Student: The target is a CdiI immunity protein domain-containing protein from Caproicibacter: MRTLSEKAYLSMFYVIDAYYSVHPTDSVGSLLSDLSPFIFKDSISADPAAYDDFCDCFAKTAKGREVDDVDVGYQAAKSFLQFYNDEFGFELENLIRDFSYEDYKKAYHSLK

The starting nanobody is: QVQLVESGGGLVQAGASLRLSCAASGSGLDGKYAQLGWYRQAPGKQRELVAAILVLSDVTNYADSVKGRFTISRDRAKNMVYLQMNSLKPEDTAVYYCNFIDFSSDDGEESWGQGTQVTVSS

Structure prediction before any mutation:
């Protein structure tokens, strides 16, 4: 069973993966490589720091609440992408601008 | 259920190249929240990831020990997954497994092949 942060993370991952399949830039491809889920491991992301960073964004956005709220997940995802854009030199401006709320919502509600 | 059949293993000398193939079939193979990959298991060791490729975007991941030497690829029309292994070393000796993981479902759909032996002699 998934935690709220895992559900929010996987929803973000799906939207980025779909974006890359249409807009394949090196920066987004490198990001996806770091984010790729490990099904069998104690960390969901291929680079464990990535999921830890997302969880920090999620906790800050949720303000300590345990709420199954797609809007909280969406805002956490945008905060995470902005953080990676600003701090790690990923060129994510177009991804952030085009990060679809409707696609995020669809992914979020498809996960249980 | 996805079914996977590996082929292409064998005995080779250190420094040689080998290409493994995996034929994938079955329902669910076109899932968007999924990956195809190669794992390996050497005697007395745990199974470890070698390479993975995302089903939708073809983004790849590699174990550090094989980066620059191994390449995962796929043929979507034929439902084939490949592992090109160059500059093989004796420590690459293992049974290599093709696998499929659907990480969107609650139970997680995992499918594994039967494995193909790769032996690299010094």
């Amino acid at each position: 069973m998934r935690t709220l942060s895992e559900k929010a993370y996987l929803s973000m991952f799906y939207v980025i993966d779909a974006y890359y399949s249409v807009h394949p830039t090196d920066s987004v491809g490198s990001l996806l490589s770091d984010l790729s889920p490990f099904i069998f491991k104690d960390s969901i992301s291929a680079d464990p720091a990535a999921y830890d960073d997302f969880c920090d964004c999620f906790a800050k956005t949720a303000k300590g609440r345990e709420v199954d709220d797609v809007d909280v997940g969406y805002q956490a995802a945008k905060s995470f992408l902005q953080f990676y854009n600003d701090e790690f030199g990923f060129e994510l401006e177009n991804l952030i601008r085009d990060f679809s709320y409707e696609d995020y919502k669809k992914a979020y509600h498809s996960l249980k | 259920q996805v079914q996977l059949v590996e082929s292409g293993g064998g005995l080779v000398q250190a420094g040689a190249s080998l290409r493994l193939s995996c034929a994938a079939s079955g329902s669910g193979l076109d899932g968007k929240y999924a990956q195809l990959g190669w794992y390996r298991q050497a005697p007395g060791k745990q199974r470890e990831l070698v390479a993975a490729i995302l089903v939708l975007s073809d983004v790849t991941n590699y174990a550090d020990s094989v980066k620059g030497r191994f390449t995962i690829s796929r043929d979507r029309a034929k439902n084939m997954v490949y592992l090109q292994m160059n500059s093989l070393k004796p420590e690459d000796t293992a049974v290599y497994y093709c696998n499929f993981i659907d990480f969107s479902s609650d139970d997680g759909e995992e499918s594994w092949g039967q494995g193909t032996q790769v032996t690299v002699s010094s």

How does it sit?

Tutor: Its CDR2 lies against the target's helices, with L54 on target F13, L56 and V59 alongside, and S57 and N61 hydrogen bonding to target D17, S33 and S36. In CDR1, Y33 meets target Y14, while CDR3 reaches target R2, F13, P37 and K112. Numbering is sequential along each chain, with no antibody scheme. Every structure and effect here is a model's prediction, plausible but unconfirmed by measurement.

Student: Should Y33F go into affinity maturation?

Tutor: Yes; predicted binding rises greatly, making this candidate the incumbent. The ring keeps target Y14 and adds F13, while binder L56 shifts toward Y14. Shedding the hydroxyl probably suits this greasy patch.

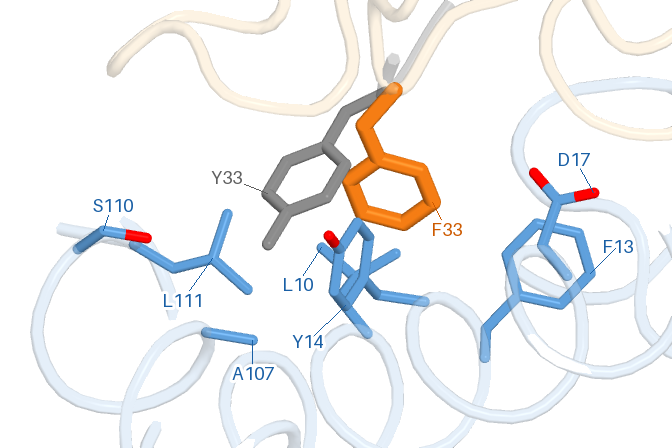
Y33F near target F13 and Y14, with the old side chain gray, the new one orange and target residues blue. Throughout, dashed lines are the polar contacts of just the one model drawn; only those that persist from model to model count as bonds in the text.

Student: Claim: L54P binds better than the incumbent. Agree or disagree?

Tutor: Disagree; it is predicted to be far worse. Leucine rests on target F13, whereas the proline candidate cannot be placed reliably. Proline may distort CDR2.

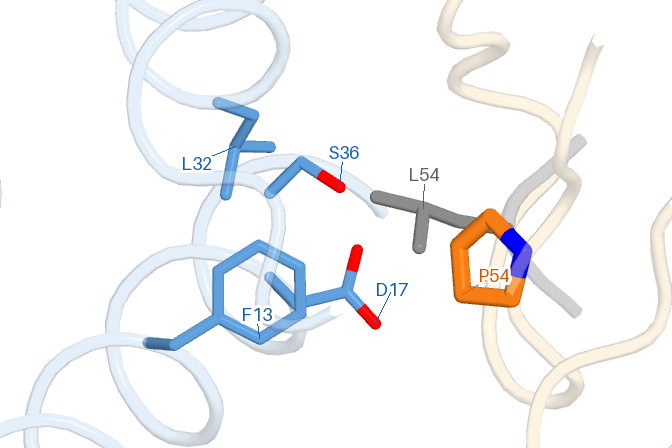
L54P near target F13, D17, L32 and S36.

Student: Do L54R and L56A together help or hurt?

Tutor: They hurt badly in the model. Arginine keeps target F13 and hydrogen bonds to the backbone of P37. Alanine gives up target Y14 and D17 for a backbone bond to S21. Buried charge or lost packing could be responsible, but the replacements cannot be separated.

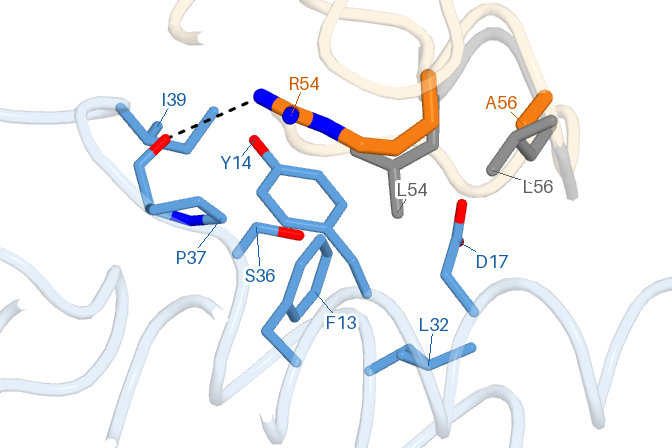
L54R and L56A near target F13, Y14, D17 and P37.

Student: Does F33Q tend to improve or spoil binding?

Tutor: It is expected to spoil it severely. Glutamine hydrogen bonds to the backbone of target Y14 but loses F13, apparently a poor trade for nonpolar contact.

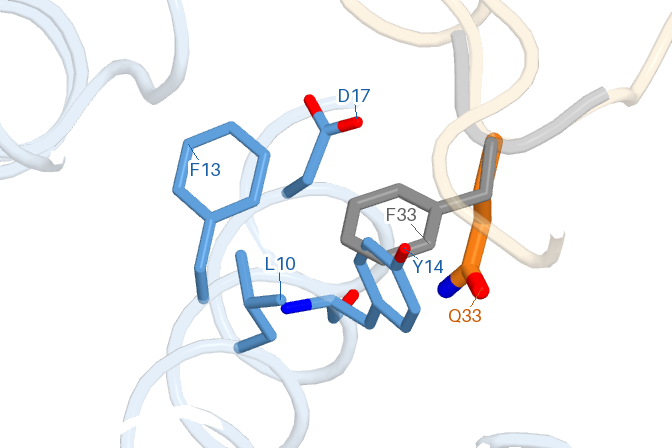
F33Q near target F13 and Y14.

Student: Should A52D, in CDR2, go forward?

Tutor: No; computed binding drops sharply. Alanine just grazes target I39, and the aspartate candidate has no dependable pose. A charge may be unwelcome beside that hydrophobic loop.

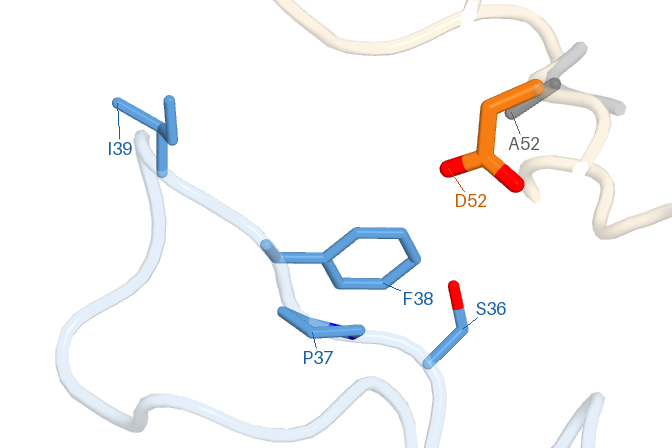
A52D near target P37, F38 and I39.

Student: Claim: L56F beats the incumbent. Agree?

Tutor: Disagree; its predicted binding is much poorer. Both side chains touch target Y14 and D17, so the contacts do not explain the loss.

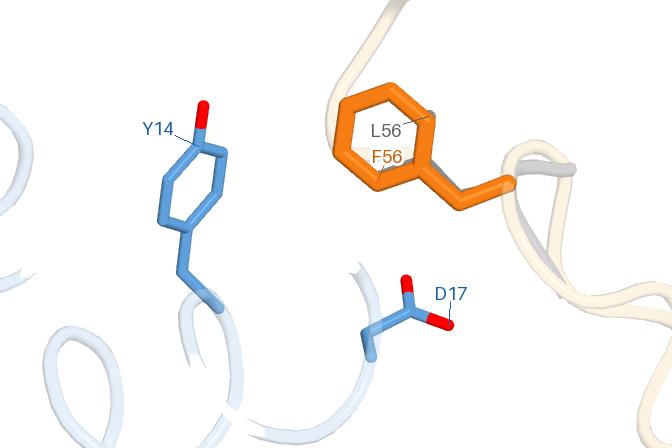
L56F near target Y14 and D17.

Student: Do L56I and, in CDR3, F103L help or hurt?

Tutor: They help, by prediction, and both enter the incumbent. Isoleucine keeps target Y14 and D17. Leucine lets go of target F13 but retains P37, F38 and the backbone bond to R2. Binder F33 also gains target L111. The fit may be easier, though neither replacement can be credited alone.

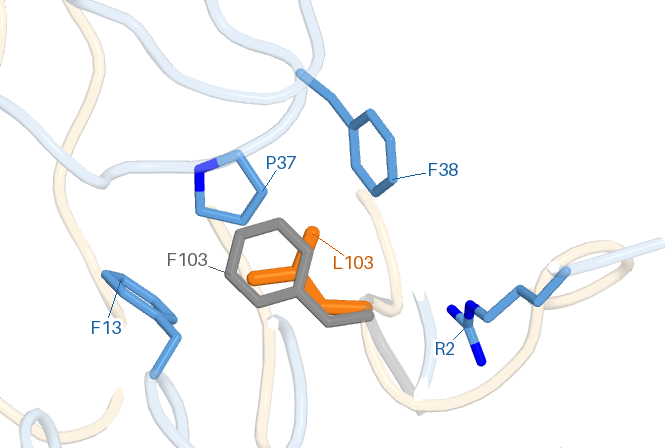
F103L near target R2, F13, P37 and F38.

Student: Does F33L improve or spoil binding?

Tutor: It seems to do neither in the model, so F33 stays. Leucine holds target F13, Y14 and L111 and adds F38, while CDR2 loses some grip on target S33. Aromaticity appears dispensable here.

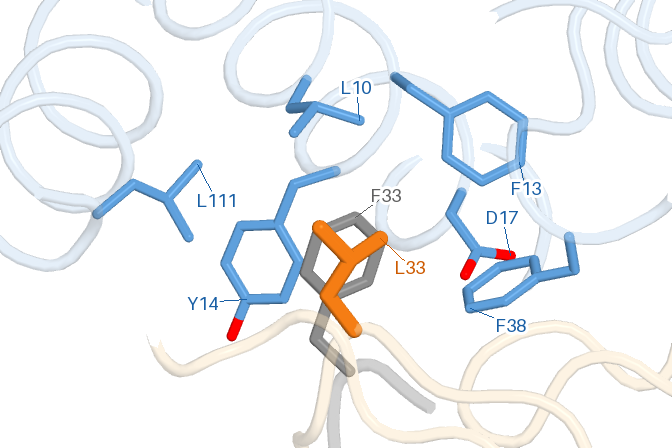
F33L near target F13, Y14, F38 and L111.

Student: Should F33L combined with L54F go into maturation?

Tutor: No; the pair is predicted to weaken binding. F54 reaches beyond target F13 to S36, P37 and I39, but binder L103 loses P37, and position 33 swaps target L111 for L10. Since F33L alone is neutral, suspicion falls on the ring at 54, which may crowd its neighbors.

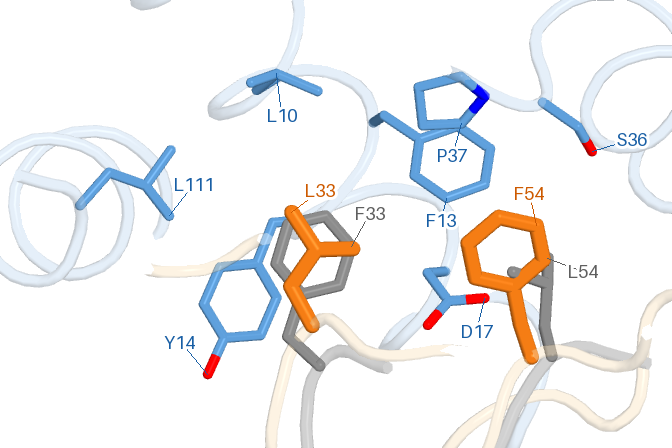
F33L and L54F near target L10, F13, Y14 and P37.

Student: Claim: N61G makes a better binder. Agree?

Tutor: Disagree; the prediction is far worse. Asparagine hydrogen bonds to target S33 and S36 and leans on I39, whereas glycine merely brushes F38 and F40. Binder V59 and T60 lose target S33 too, suggesting that asparagine anchors this stretch.

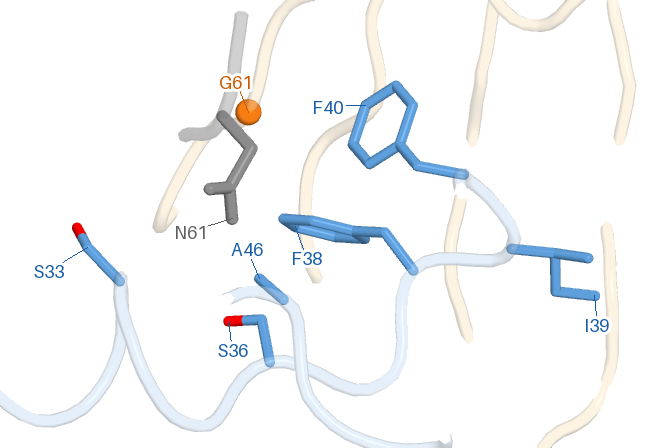
N61G near target S33, S36, F38 and I39.

Student: Do S104R and S105D, in CDR3, help or hurt?

Tutor: Neither; computed binding is about level, and the serines stay. Arginine keeps the backbone bonds to target R2 and K112 and adds contact with Y14 and L111. Aspartate turns a faint touch on target K112 into a salt bridge. The cost of stripping water from these charges may cancel the gains.

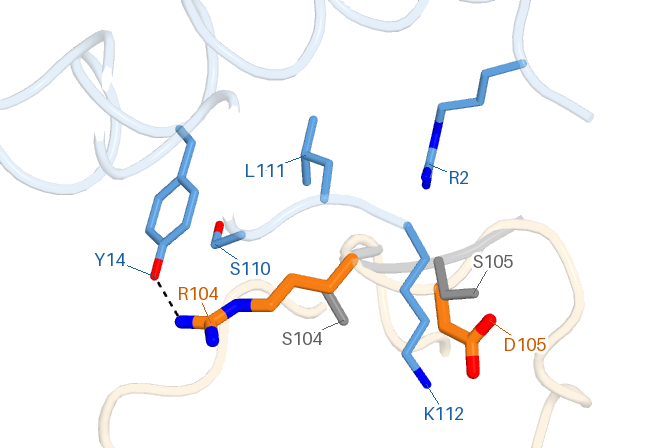
S104R and S105D near target R2, Y14, L111 and K112.

Student: Does F33M improve or spoil binding?

Tutor: It is predicted to spoil it heavily. Methionine keeps target F13 and Y14 and trades L111 for L10. With leucine tolerated, hydrophobicity alone seems insufficient, and methionine's flexibility may be costly.

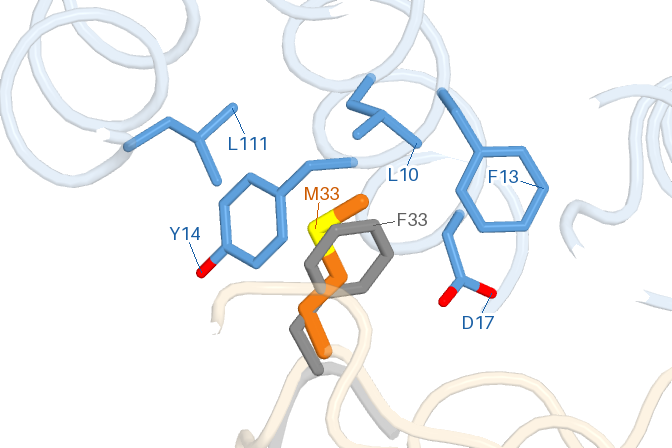
F33M near target L10, F13, Y14 and L111.

Student: Should S57N go forward?

Tutor: No; expected binding falls steeply. Serine hydrogen bonds to target D17 and nestles against Y20, while the asparagine candidate finds no trustworthy placement. The spot may fit only a small side chain.

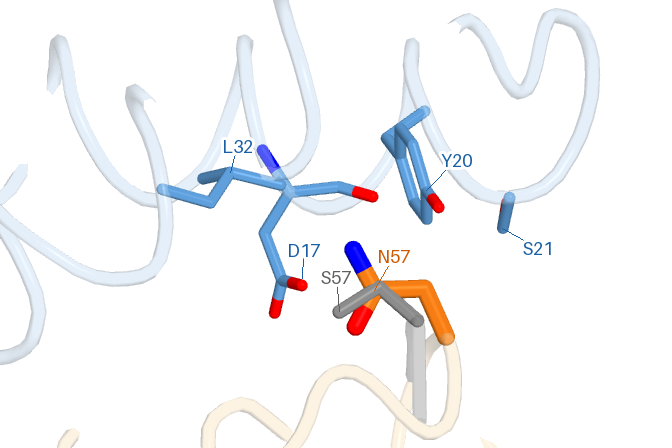
S57N, laid onto the earlier design's pose, near target D17 and Y20.

Student: Claim: Q35A, in CDR1, outdoes the incumbent. Agree?

Tutor: Agree; it is predicted to bind better and becomes the incumbent. Glutamine only skims target P37 and I39, whereas alanine sits against F38. Binder F33 exchanges target F13 for L10 and A107, and binder K32 gains Y14, although N61 loses its bond to target S36. Trimming the polar side chain probably lets the surfaces settle together.

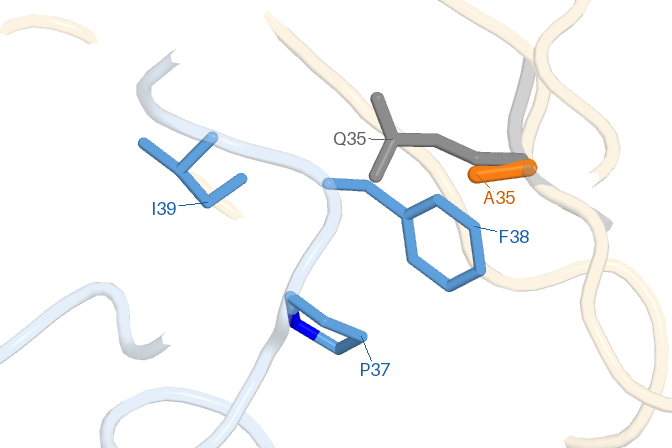
Q35A near target P37, F38 and I39.

Student: On this incumbent, does L54P help or hurt?

Tutor: It hurts greatly in the model. Leucine now touches target F13 and F38, and proline keeps only F38. Binder S105 also loses its backbone bond to target R2. Proline again looks too short or too constraining.

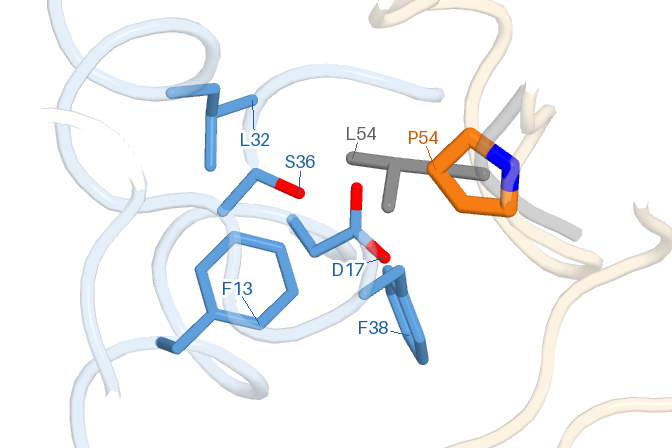
L54P near target F13 and F38.

Student: Does S104A improve or spoil binding?

Tutor: It is expected to spoil it. Serine lightly touches target R2, S110, L111 and K112, and alanine only S110 and L111. Such faint contacts leave the cause unclear.

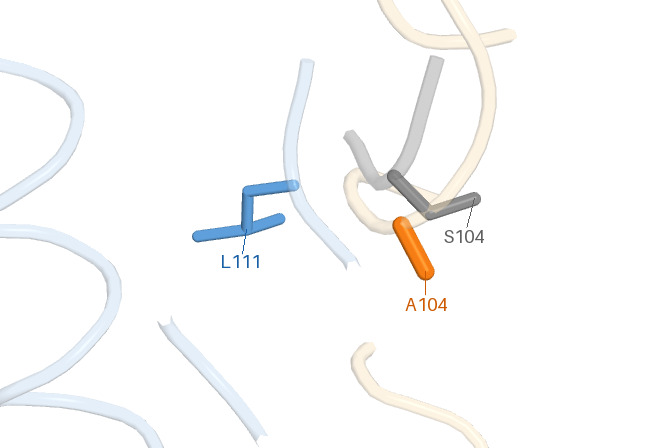
S104A near target L111.

Student: Should F33W go into maturation?

Tutor: No; predicted binding suffers badly. Phenylalanine contacts target L10, Y14, A107 and L111, while tryptophan keeps only Y14, and binder K32 and I56 lose their hold on it. The larger ring probably does not fit.

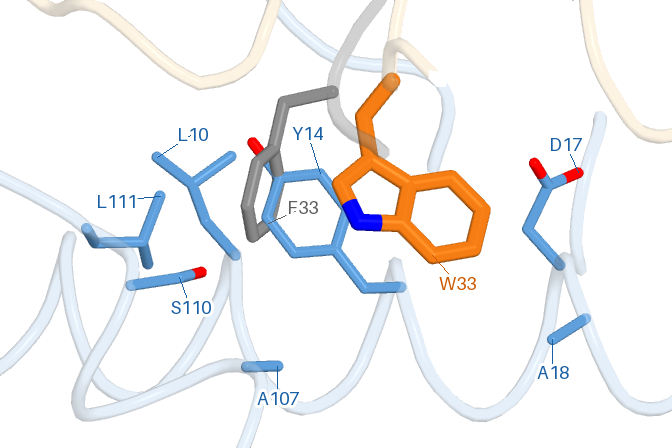
F33W near target L10, Y14, A107 and L111.

Student: Which design is best overall?

Tutor: The one carrying Y33F, Q35A, L56I and F103L, with a confidently modelled interface and far better predicted binding than the start: QVQLVESGGGLVQAGASLRLSCAASGSGLDGKFAALGWYRQAPGKQRELVAAILVISDVTNYADSVKGRFTISRDRAKNMVYLQMNSLKPEDTAVYYCNFIDLSSDDGEESWGQGTQVTVSS

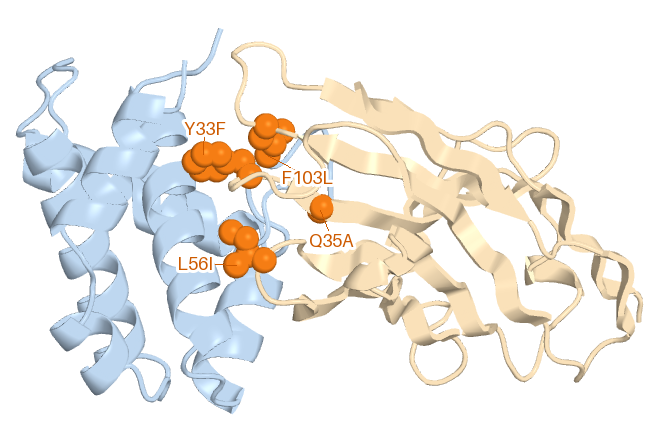
The final complex, with the target pale blue, the binder pale orange and side chains that differ from the start as orange spheres.

Student: What does this target want from a binder?

Tutor: The predictions favor well-fitted nonpolar side chains backed by polar anchors. Binder position 33 wants phenylalanine, or leucine, against target Y14 and L111. Around target F38, the favored set is alanine at 35 and leucine at 54 and 103, with isoleucine at 56 beside target Y14, though 56 and 103 improve only as a tested pair. Keep binder S57 for target D17, N61 for target S33, serine at 104, and the CDR3 backbone bonds to target R2.

The predictions disfavor tyrosine, glutamine, methionine or tryptophan at 33, aspartate at 52, proline and probably phenylalanine at 54, and phenylalanine at 56. Extra contacts, even a salt bridge, do not by themselves bring better predicted binding.